# Redesigning a minibinder against TadE

Our target was the pilus assembly protein TadE from Novibacillus thermophilus.

Target sequence: MTFVMFFPIAVLVEFQSINTLQQQLDRALEMAAVEGGVTTAIENTIKSDLERQGIQNASFTSDTTRGRVEKGSVIEVGITAPRPGKNLYGAIMGLIGGDNLDNDYLYLKGTIISEYIPQ

Starting binder: SKEKAKEILNLLKDAVKNGDKEIVKILKENIDALEKAVDEDPEEVMILALFILAEAIRKYLMSSKDSKKRQKNFKKYQNLYIKIYFIILN

A model of the two together, with the target as the first chain:
């Protein structure tokens, strides 16, 4: 009974959080394409915006392209964050004996072709 | 109720016909089983349909590469999820 009322809401929260991460990844990719890679300014902007949108402790992965690469080269961007909505979702799953979802981190990755032209 | 469960199944069937291939794959695998159970266990079918759709949406969001297509499909399937949820509640 409680599961039917609250679990679907926890799922909606997770959808919105994943979608927010995807939107910010897309934004990071477009910014990185212009700069030739993910700069510190890009990281700070994306992390700040994710925090504002309720996603704390996001970080860019180690395989993220941080050096500046020239037009035509591939830029990789990866973002990881704790699974958003974990407290509500985890509480509900704990009541019914669920597992695995409480320990998951979200990992999203994308690629884009650099448009950077050195001046 | 049986009417509600059949309405939900029809919504899922429409989504399969018009849906993105990644989401359709998960939904299609389960629709036949739901349809066979709808007359005997309509309440179970309604809840399972919601879970199956939720899992399909989650997998789609985690794997889709096309930003504009992803946003369009997410909006569509989230609205379908919400619609099904309200059918179950009412």

Every structure and outcome here was predicted by computer, and none was measured.

## 1. Arg70Ala

We began on binder helix 4 with Arg70Ala. The arginine had hydrogen-bonded to target Gln22 and formed a salt bridge with Asp26. When assessed, the variant was predicted to underperform the start, which remained our working design. It could not be placed reliably; alanine probably lacked the reach for this polar patch.

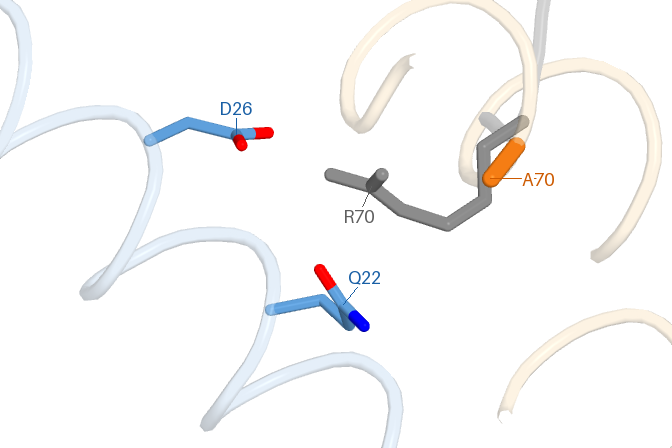
Arg70Ala on the earlier pose, with the old side chain gray, the new one orange, and target Gln22 and Asp26 blue. Throughout, dashed lines are the polar contacts of just the one model drawn; a bond that most other predictions lack is treated as absent in the text.

## 2. Tyr81Asp

Tyr81Asp removed a helix 4 ring that touched target Pro8, Val11, Leu12 and Phe15. With this substitution, the modelled complex held about as well, and we kept tyrosine. Aspartate met target Phe7, and new contacts elsewhere, including binder Leu48 with target Ile96, may have compensated.

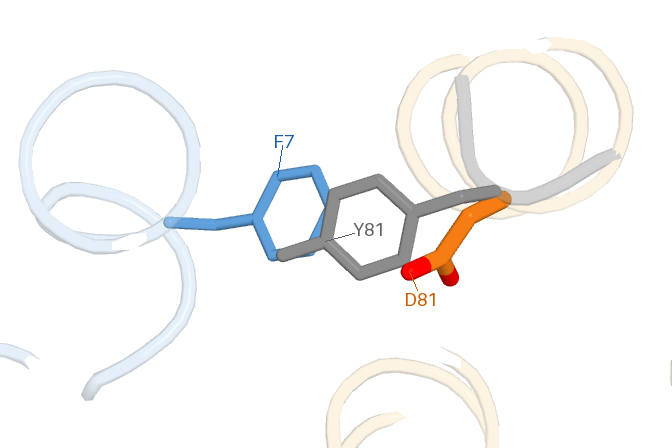
Tyr81Asp beside target Phe7, with the old binder overlaid on the new pose.

## 3. Met62Phe

On helix 3, Met62Phe replaced a residue lying against target Ile18 and Leu108. The variant's predicted performance was on par with the working design, so methionine stayed. The binder shifted and phenylalanine met target Leu106, apparently an even trade.

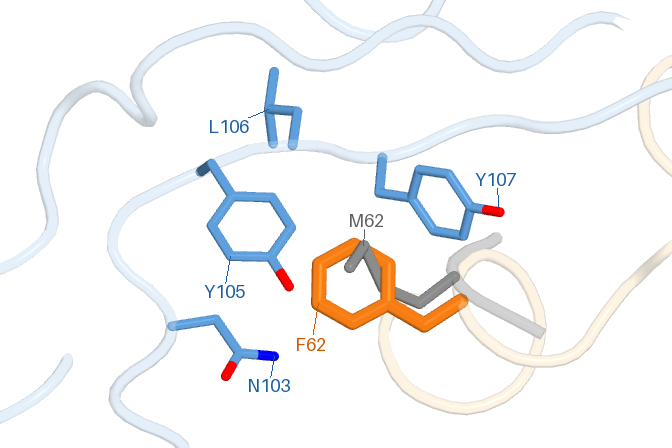
Met62Phe near target Tyr105, Leu106 and Tyr107.

## 4. Ala37Leu, Phe51Ile and Tyr85His

Binder Ala37, on helix 2, had no lasting target contact. Phe51, on helix 3, touched target Phe3 and Phe7, while Tyr85, on helix 4, touched target Pro8 and hydrogen-bonded to the Met5 backbone. Under Ala37Leu, Phe51Ile and Tyr85His, predicted binding was better, and this became the working design.

The pose shifted. Ile51 additionally reached target Met93 and Ile96, and His85 bonded to the backbone of target Val4. Wider hydrophobic coverage may have helped, though we cannot credit any one substitution.

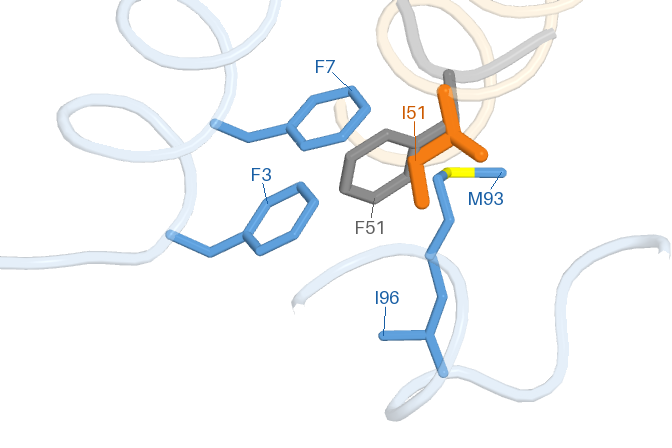
Phe51Ile among target Phe3, Phe7, Met93 and Ile96.

## 5. Leu50Ile, Arg58Phe and Arg70Glu

On helix 3, Leu50 touched target Val4, and Arg58 touched target Glu14 and Tyr89. Arg70 hydrogen-bonded to target Gln22 and the Lys109 backbone. As a variant of the working design, this combination was a far weaker predicted binder, and we dropped it. No dependable pose emerged, but losing both long, positive side chains was a plausible cause.

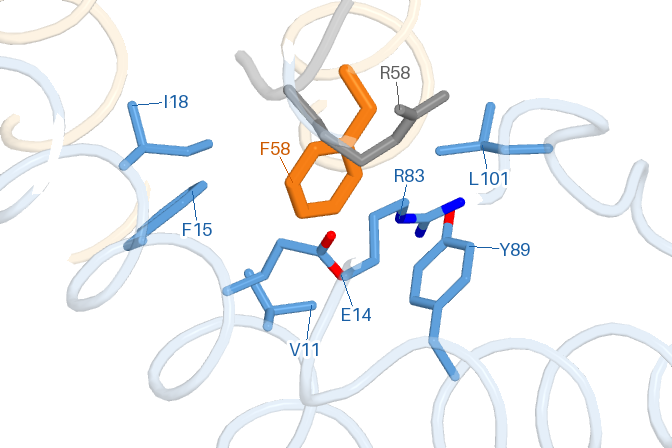
Arg58Phe near target Glu14, Arg83 and Tyr89.

## 6. Ala54Tyr, Phe74Leu and Gln78Phe

Ala54, on helix 3, touched target Phe7 and Val11. On helix 4, Phe74 touched target Phe15, Ile18 and Asn19, and Gln78 also met target Phe15. The variant showed essentially unchanged predicted binding and was set aside.

Tyr54 hydrogen-bonded to target Glu14, and Phe78 spread over the target's hydrophobic face. However, Leu74 kept only target Phe15, and the shifted binder lost contacts with target Phe3. Gains and losses seemingly cancelled.

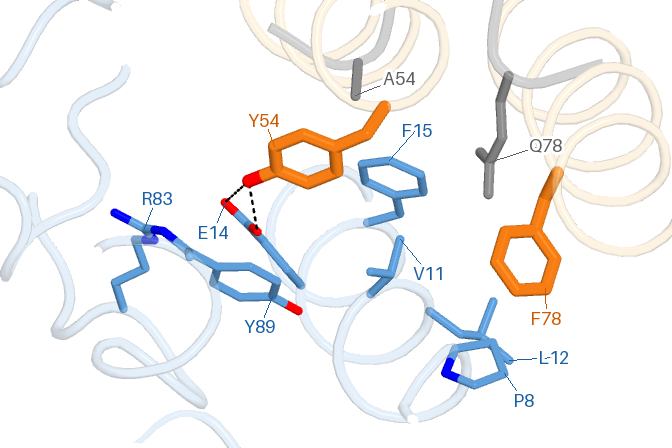
Ala54Tyr and Gln78Phe with target Pro8, Val11, Leu12, Glu14 and Phe15.

## 7. Tyr81Lys

Next came Tyr81Lys, where the tyrosine now rested on target Pro8 and Val11. On assessment, the modelled binder underperformed the working design. Lysine only grazed Val11, and its charge probably suited that nonpolar surface poorly. Aspartate had been tolerated here, but in a different sequence and pose.

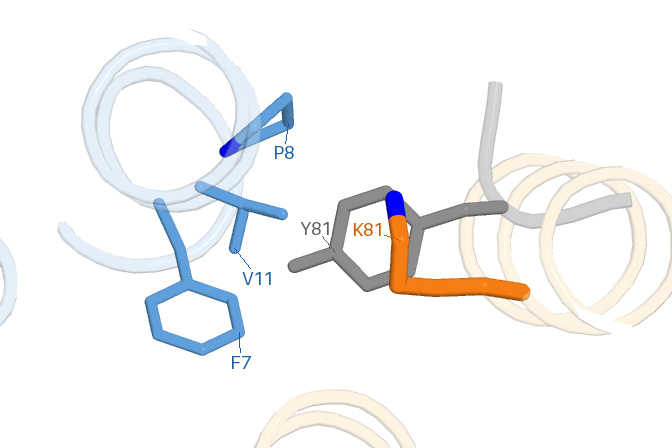
Tyr81Lys beside target Phe7, Pro8 and Val11.

## 8. Leu89His

Near the end of helix 4, Leu89 lightly brushed target Val4 and Met5. Owing to Leu89His, the predicted complex weakened, so leucine stayed. Histidine contacted Val4, but binder His85 and Ile88 lost their hold on that residue, suggesting that the new ring disturbed its neighbours.

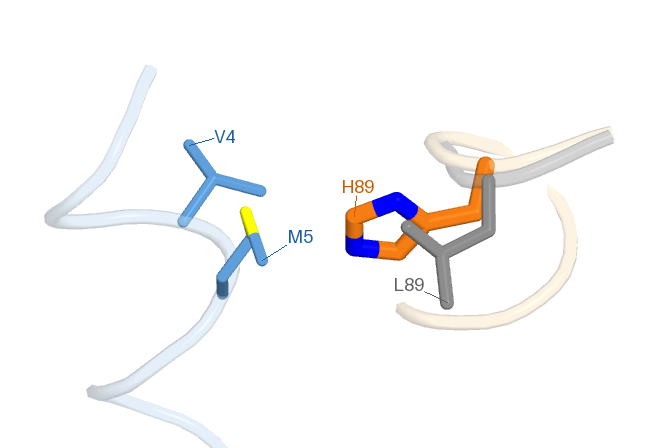
Leu89His beside target Val4 and Met5.

## 9. Tyr81Met

Tyr81Met put a flexible, nonpolar chain in place of the ring touching target Pro8 and Val11. Against the target, this variant was predicted to perform worse than the working design. Methionine kept Val11 but missed Pro8, so hydrophobicity alone seemed insufficient.

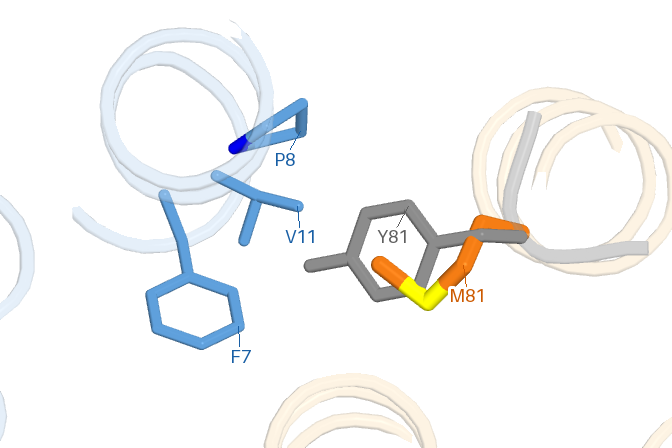
Tyr81Met with target Phe7, Pro8 and Val11.

## 10. Tyr81Leu

What about a branched chain where tyrosine met target Pro8 and Val11? Under Tyr81Leu, computed binding was worse, and tyrosine stayed. Leucine also reached only Val11. In this pose, the ring's span to Pro8 probably mattered.

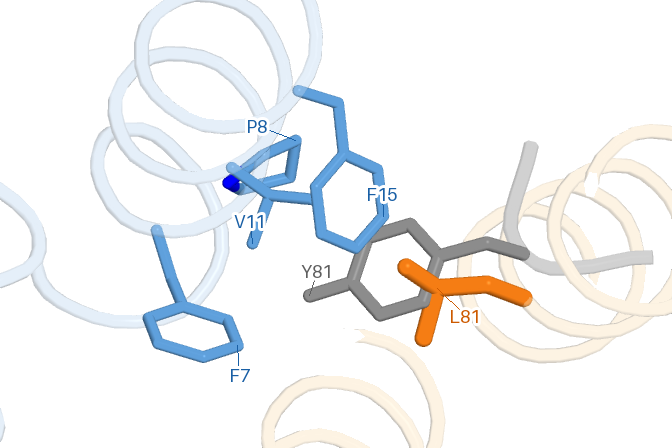
Tyr81Leu with target Phe7, Pro8, Val11 and Phe15.

## 11. Glu55Leu

On helix 3, Glu55 hydrogen-bonded to target Tyr89 and leaned on Met93. As a variant of the working design, Glu55Leu was a weaker predicted binder and was discarded. Leucine preserved the Met93 contact but could not bond to the tyrosine hydroxyl, which likely explained the loss.

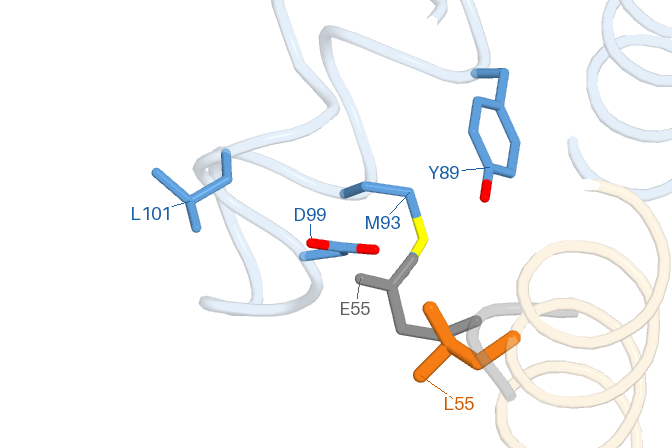
Glu55Leu near target Tyr89, Met93 and Asp99.

## 12. Ile57Gln, Leu61Ser and His85Ile

On helix 3, Ile57 touched target Phe15, and Leu61 touched target Ile18. His85 met target Pro8 and bonded to the Val4 backbone. The variant showed reduced predicted binding, and we left it behind. Each new residue kept its packing partner, but Ile85 could not make the hydrogen bond. That loss, or polar groups against hydrophobic residues, could have been responsible.

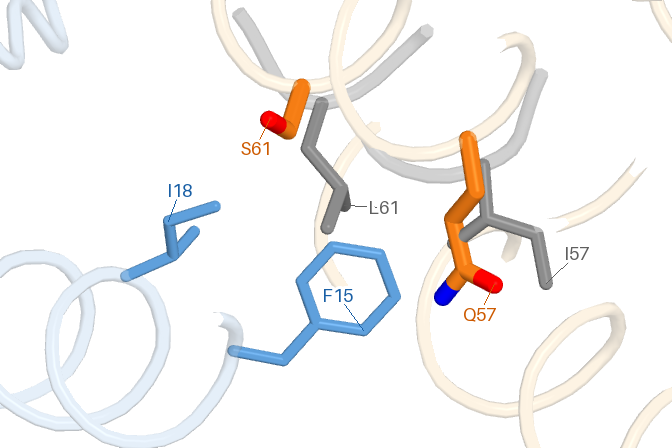
Leu61Ser and Ile57Gln beside target Phe15 and Ile18.

## 13. Ser63Lys, Ile84Val and Ile88Val

Ser63 on helix 3 and Ile84 on helix 4 had no consistent target contact, while nearby Ile88 touched target Val4. We assessed the substitutions together; the binder outperformed the working design in the prediction and replaced it.

Lys63 and Val84 stayed off the interface, and Val88 still met target Val4. Elsewhere, binder Leu61 gained contacts with target Phe15 and Gln22. The substituted residues' own contacts did not explain the gain.

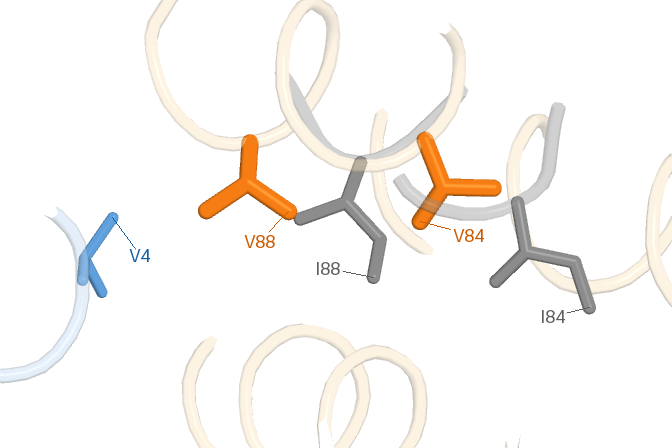
Ile88Val and Ile84Val with target Val4.

## 14. Ile51Glu, Ile57Glu and Phe74Trp

Binder Ile51 sat among target Phe3, Phe7, Met93 and Ile96, while binder Ile57 and Phe74 both touched target Phe15. Owing to these substitutions, the modelled complex weakened greatly, and none was kept. The pose was too uncertain to interpret, but burying glutamates against hydrophobic patches was probably costly, and tryptophan's bulk may have contributed.

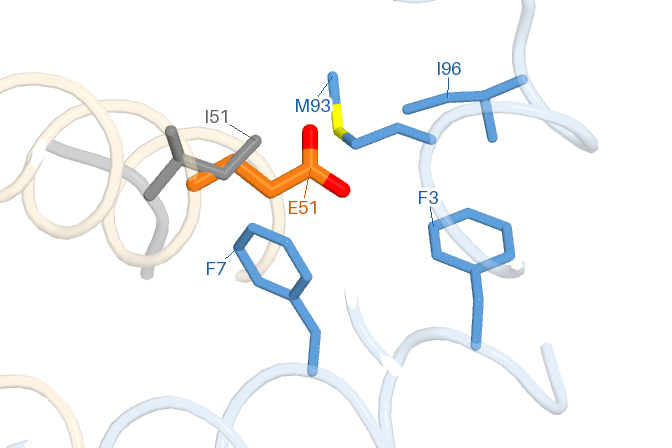
Ile51Glu with target Phe3, Phe7, Met93 and Ile96.

## 15. Val88Asn

Val88Asn introduced an amide where valine touched target Val4. Against the target, this variant was predicted to perform better, and it became the working design. Asparagine kept that contact, while binder Leu50 gained target Pro8 and binder Phe74 gained target Gln16. The benefit may have been indirect, since the local contact did not account for it.

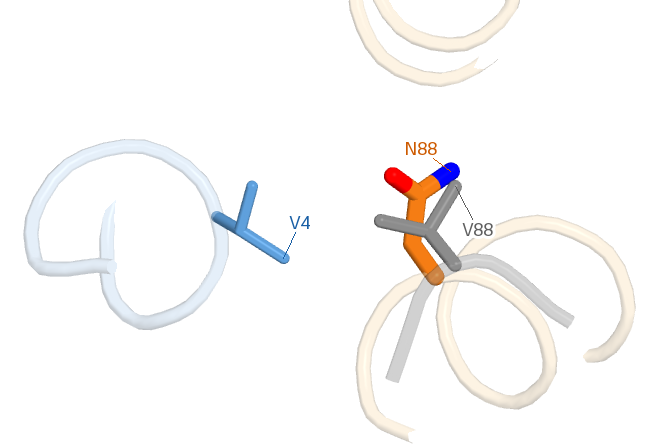
Val88Asn beside target Val4.

## 16. His85Trp

His85Trp enlarged the ring that touched target Pro8 and hydrogen-bonded to the Val4 backbone. Under this substitution, predicted binding was better, and we kept it. Tryptophan preserved both interactions and also reached target Ile9 and Leu12. Its indole probably helped by combining a hydrogen-bond donor with a broader nonpolar face.

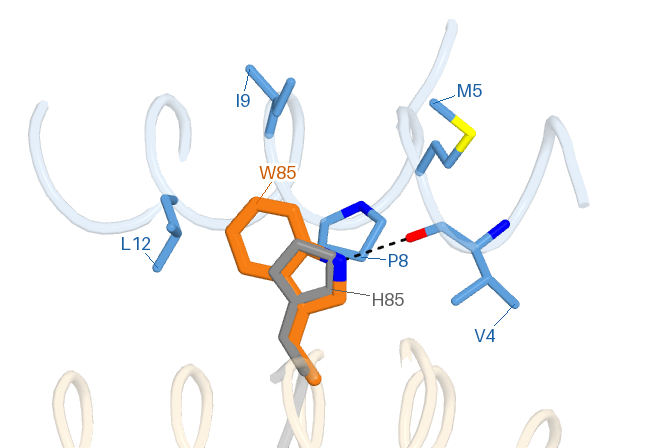
His85Trp with target Val4, Pro8, Ile9 and Leu12.

## What the predictions favored

The best design carried Ala37Leu, Phe51Ile, Ser63Lys, Ile84Val, Tyr85Trp and Ile88Asn. Its interface was confidently modelled, and its predicted binding was far better than the start's.

Final binder: SKEKAKEILNLLKDAVKNGDKEIVKILKENIDALEKLVDEDPEEVMILALIILAEAIRKYLMKSKDSKKRQKNFKKYQNLYIKVWFINLN

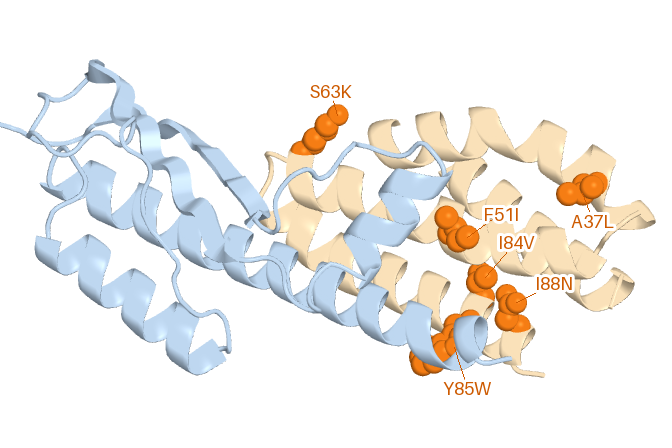
The final complex, with the target pale blue, the binder pale orange and side chains that differ from the start as orange spheres.

So what did TadE want? Along binder helix 3, the predictions favored hydrophobic side chains: Ile51 against target Phe3, Met93 and Ile96, and binder Ile57, Leu61 and Met62 around target Phe15 and Ile18. Along helix 4, they favored rings: Phe74 on target Phe15, Tyr81 across target Pro8 and Val11, and Trp85 packing broadly while bonding to the target backbone.

Around that core, they favored polar partners: Glu55 for target Tyr89, Arg58 near target Glu14 and Asp99, and Arg70 for target Gln22 and Asp26. Beside target Val4, they preferred binder Asn88 and Leu89.

They disfavored alanine at binder position 70, leucine at 55, histidine at 89 and, in the later pose, the nonaromatic replacements tried at 81. Charged or polar residues at 51, 57 and 61 also looked best avoided, although we saw those only in combination.